The starting design was an antibody Fv that sat across the loops and helices of its target, the carrier domain of prosolanapyrone synthase from Alternaria solani.

Target sequence: RTVALVTDAIVKTVAQMLFVDASGVDASRTVADYGVDSLIAAELRNWFNVAFGADVSMLEMLDTATSMKILANKIVDGA

Starting design: VH: EVQLQQSGAELVKPGASVKLSCTASGFTSLGHPIHWVKQRPEQGLEWIGRILIYKGIIKYDPKFQGKATITADTSSNAAYLQLSSLTSEDTAVYFCARLTSGRAYWGQGTLVTVSS VL: DIVLTQSPASLAVSLGQRATISCRASESLTDDYFTNLHWYQQKPGQPPKLLIYRASKLESGIPTRFSGSGSRTDFTLTINPVEADDVATYYCQQGDSSSNAFGGGTKLEIK

Folding the sequences together gives this model.
């Protein structure tokens, strides 16, 4: 698994949950920038666990400095 | 709280155009598209299309290509639906909505009546 | 384009009984991780209200007598027991990053 592949998967999953084209989701932005609420965040946490075996906290996901690319790096490093 | 306020009812003549508005309030986040949905009297719901306001990314149901034009104004956090070449088939309530997996916020609907 | 076919078009059920509403999709709505089928309730003069998302997940504030099941192309909304407040039209909806569609609706009445 590479950071690029994990980043693309995160972007596509966020786009699916928001009902937008993947081109509407920038990996350099945070999940919180896209108005992800606690329900969508909980579903993303479950998806991170099922897809990657990763345990991403709500605090990490909602952090204003943690872009989707940074999340991907954490997943690759923690795997 | 997320609220969607729609413009008032329209009474228009066949062949004219109309522009409906939908203004979101209660937050200023990226990434939530505004959807437009048509419902003719005593009929079902028809998805027209959506717009992602901050990027201007639009998708239409093919049935509404050429009939509907969706636009947005980022500064006012508003989306617009323009309907052209109106006929009696366009008489309906038009809803705007913010639809995501697990969340749905609907405007009150705007009645458009096309009458000669 | 995905077509959603609901059945029946109308349904009359006695209070306290079970109502079952079907939605069939023209192609699979289930991927490796998600099922992109949702259920809405609409009463006259009101906008639709989300009941069930991702086929089986109950929206906040919705009574547990509403439930959803199914996968891929065949989906069911169950109301058990039916109460007077449930008189409405019910729609299935497919929504994801690529497309959106509504089923034709099922009108529930009390007999």
């Amino acid at each position: 698994r590479t950071v690029a592949l994990v980043t693309d998967a995160i972007v596509k999953t966020v786009a699916q949950m928001l009902f937008v084209d993947a081109s509407g989701v920038d990996a350099s932005r945070t999940v919180a920038d896209y108005g992800v609420d606690s329900l969508i965040a909980a579903e993303l946490r479950n998806w991170f666990n099922v897809a990657f075996g990763a345990d991403v906290s709500m605090l990490e996901m909602l952090d204003t400095a943690t872009s989707m690319k940074i999340l991907a790096n954490k997943i690759v490093d923690g795997a | 709280e997320v609220q969607l306020q729609q413009s008032g009812a329209e009474l228009v003549k066949p062949g004219a155009s109309v522009k409906l508005s939908c203004t979101a309030s209660g937050f200023t986040s990226l990434g939530h598209p505004i959807h437009w949905v048509k419902q003719r009297p005593e009929q079902g719901l028809e998805w027209i299309g959506r717009i992602l306001i901050y990027k201007g990314i639009i998708k239409y149901d093919p049935k509404f290509q050429g009939k509907a034009t969706i636009t947005a104004d980022t500064s006012s956090n508003a989306a617009y639906l323009q309907l052209s070449s109106l006929t009696s088939e366009d008489t309906a309530v038009y809803f705007c909505a913010r639809l995501t997996s697990g969340r749905a916020y609907w405007g009150q609907g705007t009645l458009v009546t096309v009458s000669s | 384009d995905i077509v959603l076919t609901q059945s029946p078009a109308s349904l009359a059920v006695s209070l306290g009984q079970r109502a079952t509403i079907s939605c069939r999709a023209s192609e699979s709505l289930t991927d490796d991780y998600f099922t992109n089928l949702h259920w809405y309730q609409q009463k006259p003069g009101q906008p639709p209200k989300l009941l069930i998302y991702r086929a089986s997940k109950l929206e906040s504030g919705i009574p547990t007598r509403f439930s959803g099941s199914g996968s891929r192309t065949d989906f069911t909304l169950t109301i058990n027991p039916v109460e007077a407040d449930d008189v409405a039209t019910y729609y299935c909806q497919q929504g994801d990053s690529s497309s959106n569609a509504f089923g034709g609706g099922t009108k529930l009445e009390i007999k």

Binder residues carry H: (heavy chain) or L: (light chain), target residues have no prefix, and numbering is sequential along each chain. All structures and outcomes here were computed at a predicted interface, not measured.

Phe19, on a target loop, lay among H:His35, H:Arg50, H:Leu99 and L:His38. Salt bridges joined H:Arg50 to Asp21, H:Lys55 to Asp26, H:Arg103 to Asp37 and L:Arg54 to Glu43, while L:Tyr33 and L:Phe34 rested against helical Trp47.

Trial 1 combined H:His32→Ser, L:Gly95→Ala and L:Ser97→Leu. The histidine had hydrogen-bonded to the backbone of Tyr34 and Gly35, the glycine had grazed Phe19, and the serine had touched Ala15 and Gln16. When we introduced these mutations, we saw looser predicted binding. No reliable pose emerged to show why.

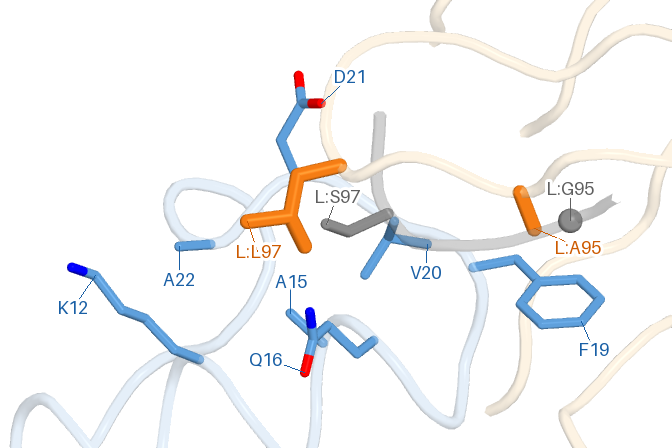
L:Ser97→Leu and L:Gly95→Ala near Ala15, Gln16 and Phe19, with old side chains gray, new ones orange and target residues blue. Here and below, any dashes link polar atoms that lie close in one sampled model; the text goes by what most predictions agree on, which may be fewer bonds.

Trial 2 made H:Ser101→Asn, L:Gly95→Val and L:Asp96→Tyr. The serine had bonded to Met17, backbone to backbone, and both light-chain residues had skimmed Phe19. With these in place, the modelled target was engaged far worse than by the starting design. The pose was uncertain, so crowding near Phe19 was only a possibility.

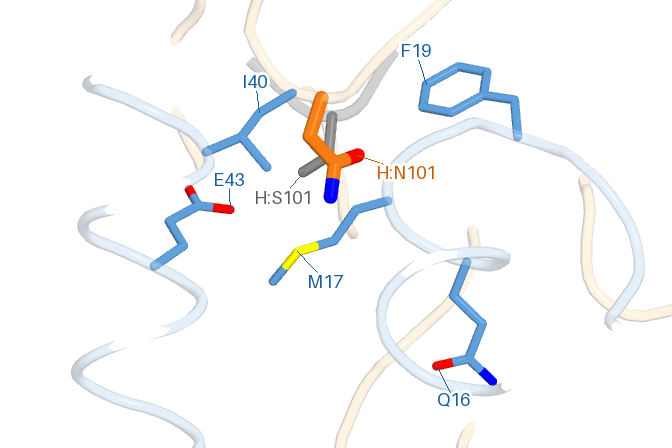
H:Ser101→Asn near Met17 and Glu43.

Trial 3 tested H:Pro33→Asp, H:Tyr54→Trp and H:Ser101→Phe. The proline had touched Val20, the tyrosine had hydrogen-bonded to Gly24 and Tyr34, and the serine had held Met17. The computed outcome was a destabilized complex. With no dependable pose, the three effects could not be separated.

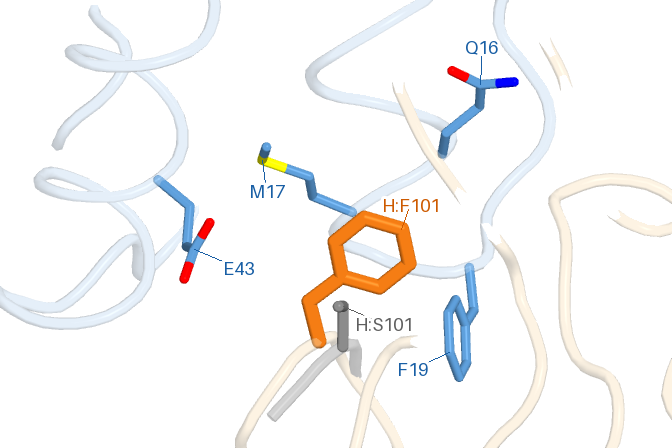
H:Ser101→Phe near Gln16, Met17 and Glu43.

Trial 4 paired H:Ile57→Arg with H:Leu99→His, replacing side chains that lay against Asp21 and Phe19, respectively. The pair left the Fv a far weaker predicted binder. Its placement was unresolved, though polar histidine may have suited the phenyl ring less than leucine did.

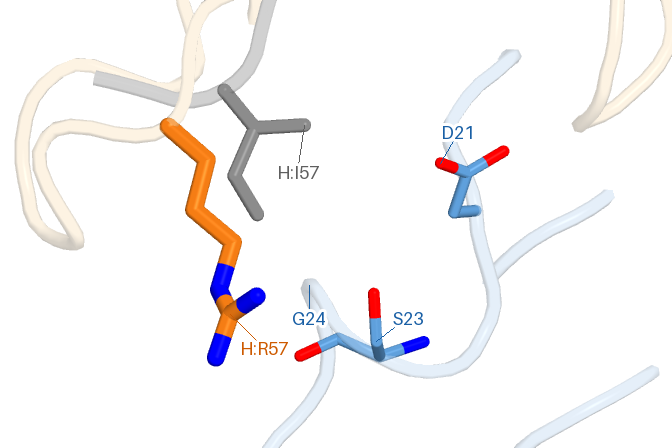
H:Ile57→Arg near Asp21, Ser23 and Gly24.

Trial 5 brought H:His32→Met, H:Lys59→Arg and L:Phe34→Met. The histidine had bonded to Tyr34 and Gly35, the lysine had brushed Asp21, and the phenylalanine had covered Thr13 and Trp47. On introducing them, we saw predicted binding loosen. The model settled on no clear pose, leaving the cause open.

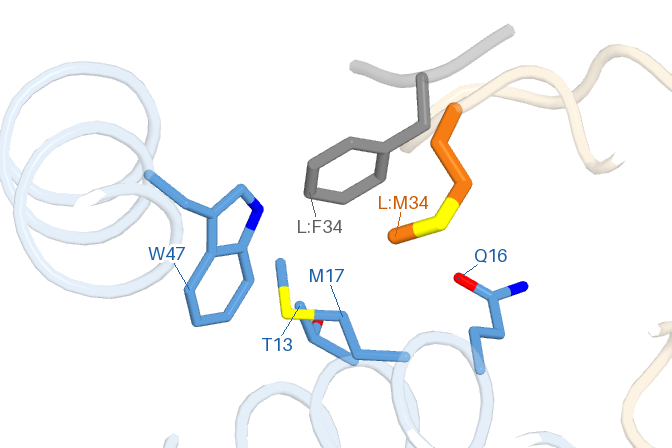
L:Phe34→Met near Thr13, Met17 and Trp47.

Trial 6 made H:Ser29→Thr, H:His35→Gly and H:Arg103→Tyr. The serine had grazed Asp33 and Gly35, the histidine had flanked Phe19, and the arginine had met Asp37 and Leu39. With these in place, predicted engagement was far worse than for the starting design. No pose was trustworthy, but removing a salt-bridging charge plausibly contributed.

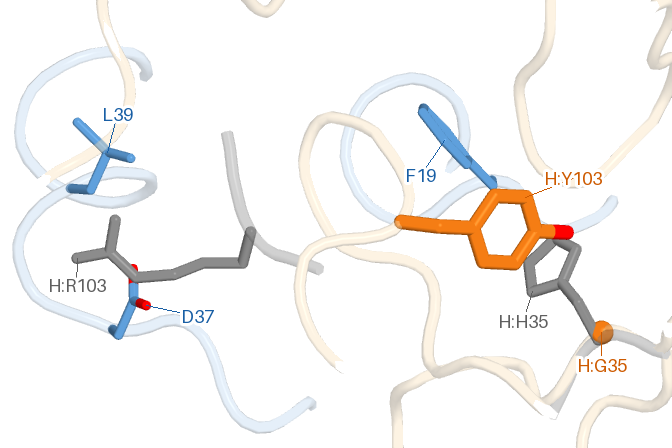
H:Arg103→Tyr and H:His35→Gly, laid onto the earlier design's pose, near Phe19, Asp37 and Leu39.

Trial 7 tested H:Lys59→Ile alone, at a residue that only just reached Asp21. The computed outcome was a greatly destabilized complex, with no reliable pose. So faint a contact did not explain this, although positive charge near the acidic loop may have mattered.

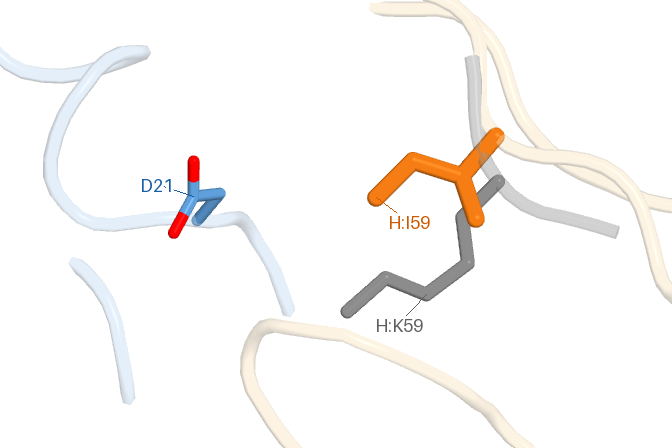
H:Lys59→Ile near Asp21.

Trial 8 combined H:Ser101→Gln, L:Asn36→Ser and L:Glu59→Ala. The serine had held Met17, the asparagine had skimmed Gln16, and the glutamate had no lasting contact. These left the Fv a stronger predicted binder and were carried forward. H:Gln101 kept the Met17 contacts, L:Asp96 replaced L:Ser97 in packing against Gln16, and H:Arg50 lost its packing with Phe19. These shifts singled out no one mutation.

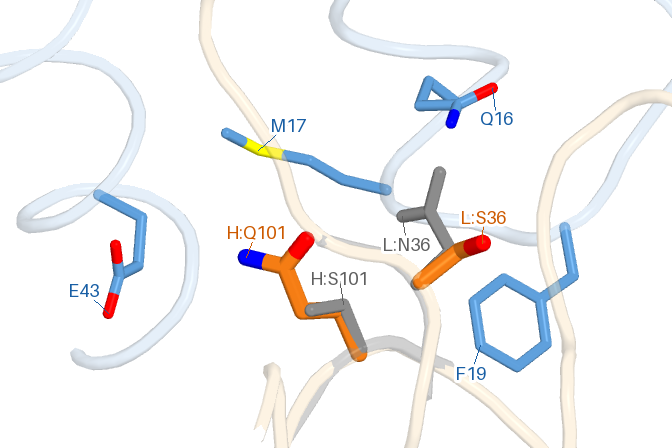
H:Ser101→Gln and L:Asn36→Ser near Gln16 and Met17.

Trial 9 made H:Gln101→Leu and L:Phe34→Trp. Both old residues had touched Met17, and the phenylalanine also Thr13 and Trp47. When we introduced the pair, we saw tighter predicted binding, and both were kept. H:Leu101 retained the backbone bond and added packing against Glu43, while L:Trp34 traded Trp47 for Gln16. Broader coverage of these helices may have outweighed the contacts lost between H:His35 and Phe19 and between L:Ser97 and Ala15.

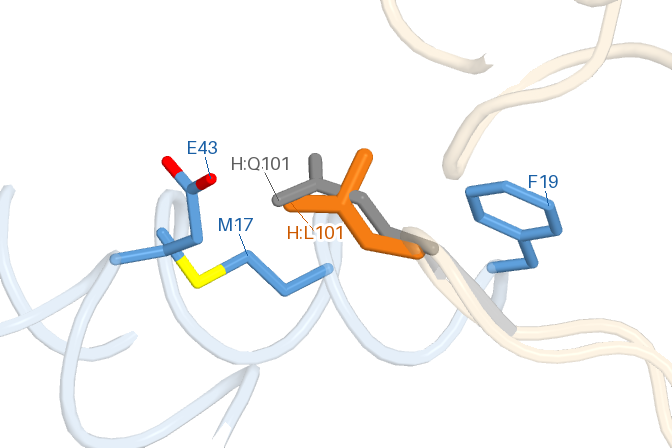
H:Gln101→Leu near Met17, Phe19 and Glu43.

Trial 10 tested H:Pro33→Ala, where the proline had rested on Val20. With alanine in place, the modelled target was engaged better than by the best design so far, and the mutation was retained. Alanine hardly reached Val20, but H:Ser29 settled against Tyr34 and H:Leu30 gained a backbone bond to Asp33, while H:Lys55 lost its bonds to Ser23 and Asp26. Removing the rigid ring probably let CDR-H1 fit more closely.

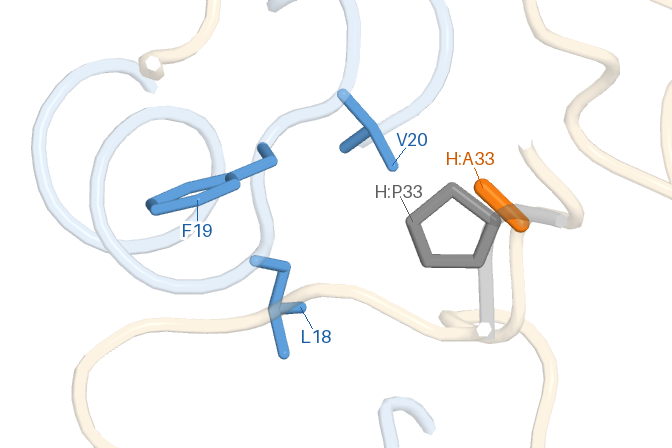
H:Pro33→Ala near Leu18, Phe19 and Val20.

Trial 11 paired H:Leu30→Trp with L:Lys57→His. The leucine had lain against Arg29, Asp33 and Tyr34, and the lysine had grazed Glu43. The computed outcome was a less stable complex. Tryptophan lost Asp33, backbone bond included, histidine made no steady contact, and L:Ser97 lost a bond to Gln16. The bulky indole may have displaced its loop, though it was not tested alone.

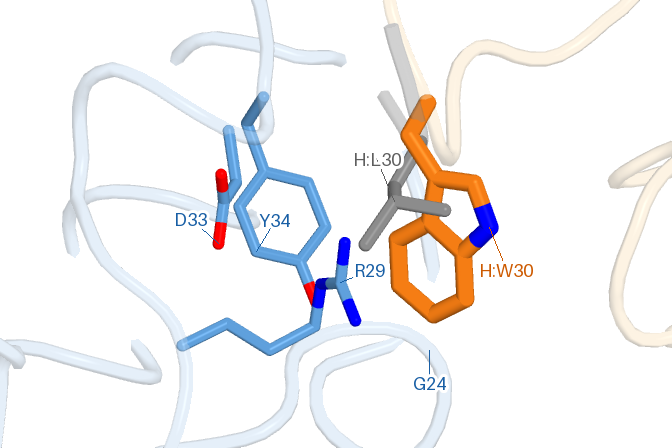
H:Leu30→Trp near Arg29, Asp33 and Tyr34.

Trial 12 made H:Leu101→Asn, where leucine had touched Met17 and Glu43. This left the Fv about as good a predicted binder, so leucine stayed. Asparagine kept the Met17 contacts, touched Ile40 and hydrogen-bonded to Glu43. The site apparently accepted polar or nonpolar side chains, which suggested that the loss in trial 2 owed more to the light-chain mutations.

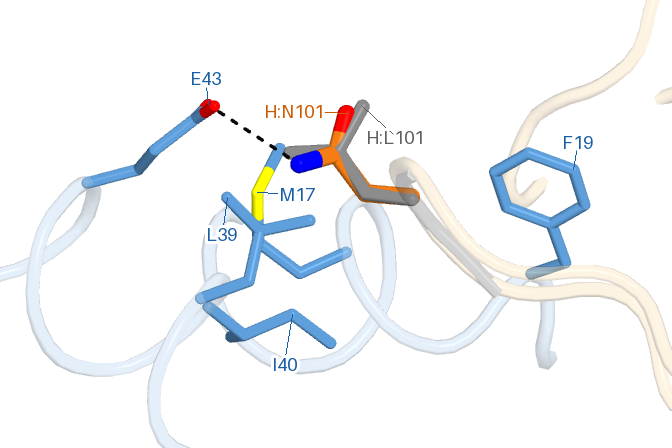
H:Leu101→Asn near Met17, Ile40 and Glu43.

Trial 13 brought H:Leu99→Phe and L:Gly95→Phe. The leucine had pressed against Phe19, which the glycine only brushed. On introducing both, we saw much looser predicted binding. Both new rings met Phe19, but H:Arg50 lost its bond to that residue's backbone, H:Ile57 left Asp21 and H:Thr100 left Leu18. The pocket was probably overfilled.

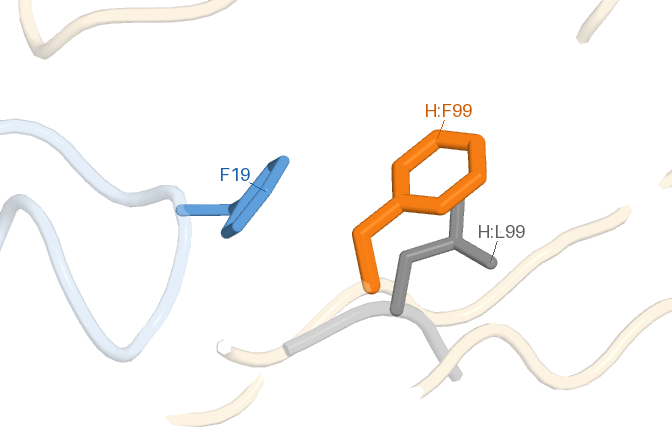
H:Leu99→Phe near Phe19.

Trial 14 tested H:Arg103→Gly. The arginine had formed a salt bridge with Asp37 and lain against Leu39. With glycine in place, predicted engagement was far worse than for the best design so far. The position lost all steady contact, suggesting that arginine's charge and reach mattered, though added loop flexibility may also have hurt.

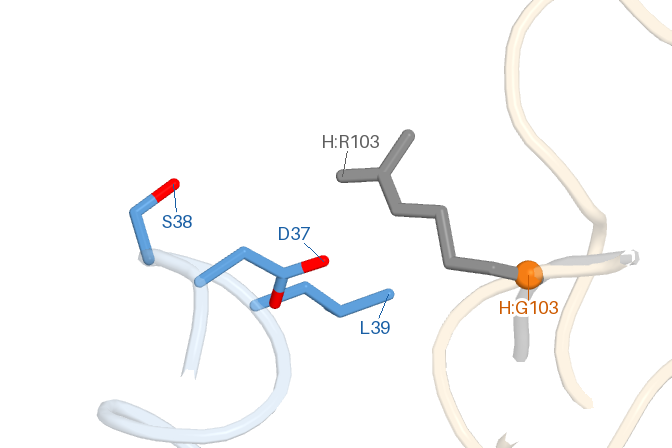
H:Arg103→Gly near Asp37, Ser38 and Leu39.

Trial 15 combined H:His32→Leu, H:Leu101→Thr and L:Trp34→Phe. The histidine by now had no stable contact, the leucine touched Met17 and Glu43, and the tryptophan covered Thr13, Gln16 and Met17. The computed outcome was essentially unchanged stability, and none was kept. Threonine added a hydrogen bond to the Met17 backbone and phenylalanine regained Trp47, perhaps offsetting the packing lost at Glu43 and Gln16.

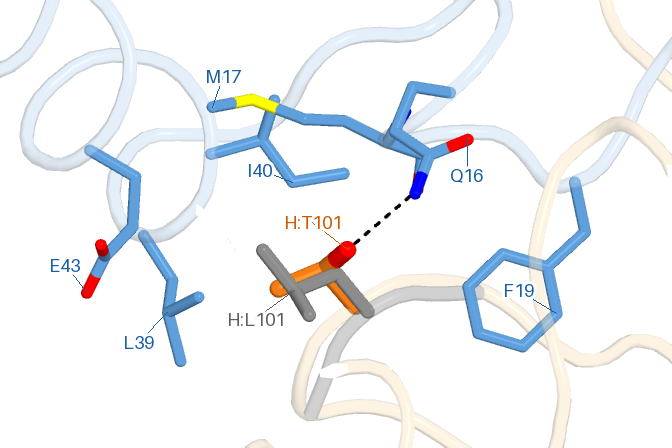
H:Leu101→Thr near Met17, Ile40 and Glu43.

Trial 16 made H:Ser29→Leu, H:Ile57→Leu and L:Tyr33→Ile. The serine had bonded to the Tyr34 backbone, the isoleucine had touched Asp21, and the tyrosine had bonded to Asn46 while covering Trp47 and Val50. These left the Fv a far weaker predicted binder. The replacements made faint contacts at most, and H:Leu30 lost Arg29 and Asp33. Hydrophobicity seemingly could not substitute for shape and hydrogen bonding.

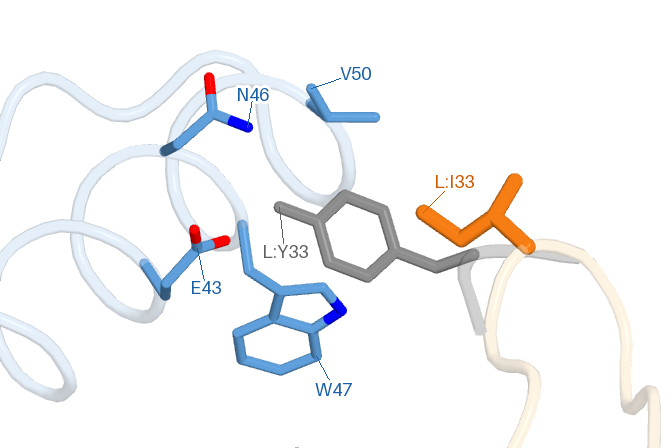
L:Tyr33→Ile near Asn46, Trp47 and Val50.

Trial 17 paired H:Thr100→Ala with L:Tyr33→Asp. The threonine had rested on Leu18, and the tyrosine on the Trp47 helix. When we introduced them, we saw far looser predicted binding. Alanine only skimmed the target, aspartate made no lasting contact, and neighboring light-chain contacts with Thr13 and Gln16 were lost. Both shorter side chains probably left hydrophobic surface uncovered.

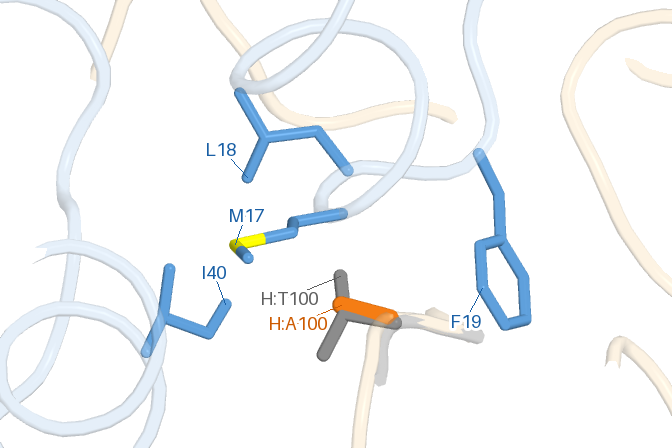
H:Thr100→Ala near Met17, Leu18 and Ile40.

Trial 18 tested H:Arg50→Leu. The arginine had bonded to the Phe19 backbone, touched Phe19 and Val20, and paired with Asp21. The computed outcome was a destabilized complex. Leucine scarcely reached Phe19, and H:Lys59 took over the salt bridge, apparently without making up for the lost hydrogen bond and packing.

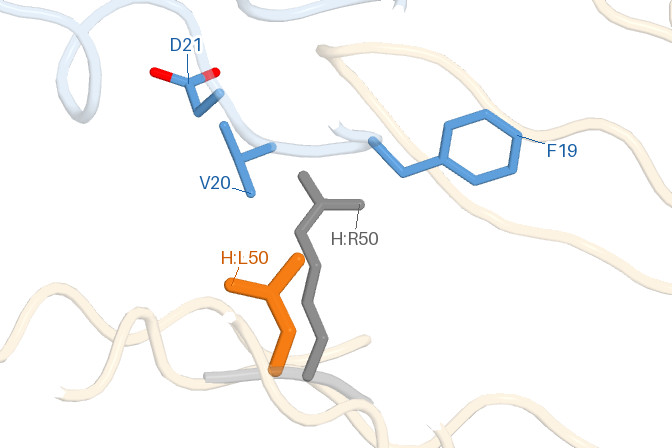
H:Arg50→Leu near Phe19, Val20 and Asp21.

The best design overall came from trial 10 and was predicted to bind far better than the start. It carried H:Pro33→Ala, H:Ser101→Leu, L:Phe34→Trp, L:Asn36→Ser and L:Glu59→Ala.

Final design: VH: EVQLQQSGAELVKPGASVKLSCTASGFTSLGHAIHWVKQRPEQGLEWIGRILIYKGIIKYDPKFQGKATITADTSSNAAYLQLSSLTSEDTAVYFCARLTLGRAYWGQGTLVTVSS VL: DIVLTQSPASLAVSLGQRATISCRASESLTDDYWTSLHWYQQKPGQPPKLLIYRASKLASGIPTRFSGSGSRTDFTLTINPVEADDVATYYCQQGDSSSNAFGGGTKLEIK

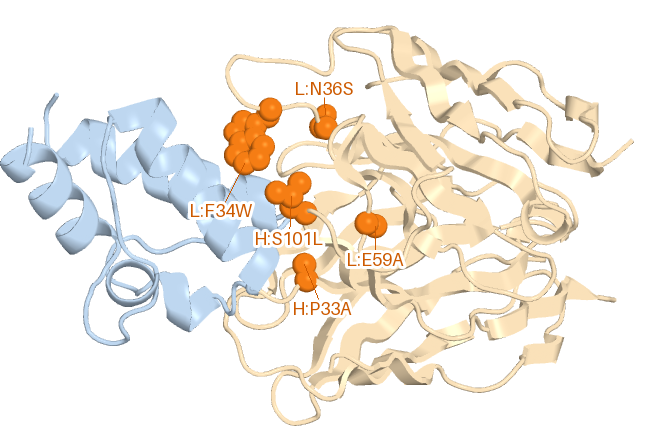
The whole final complex, with the target pale blue, the binder pale orange and side chains that differ from the start as orange spheres.

The predictions favored a snug hydrophobic center, with H:Leu99 and L:His38 against Phe19 and H:Thr100 against Leu18, bordered by positive charges facing the target's acids. Single mutations supported H:Arg103 at Asp37, and H:Arg50 and H:Lys59 near Asp21. The L:Arg54 bridge to Glu43 persisted but was never tested.

They also favored aromatic rings against the helices, namely L:Tyr33 and either tryptophan or phenylalanine at L:34, although that evidence came from combined mutations. At H:101, leucine, asparagine and threonine all preserved the backbone bond to Met17 in comparably rated designs. Alanine was preferred to proline at H:33, with H:Ser29 and H:Leu30 holding the target's Asp33 and Tyr34. The changes to avoid, by these predictions, were adding bulk around Phe19, removing the positive charges near Asp21 and Asp37, and shortening the side chains that covered Leu18 and Trp47.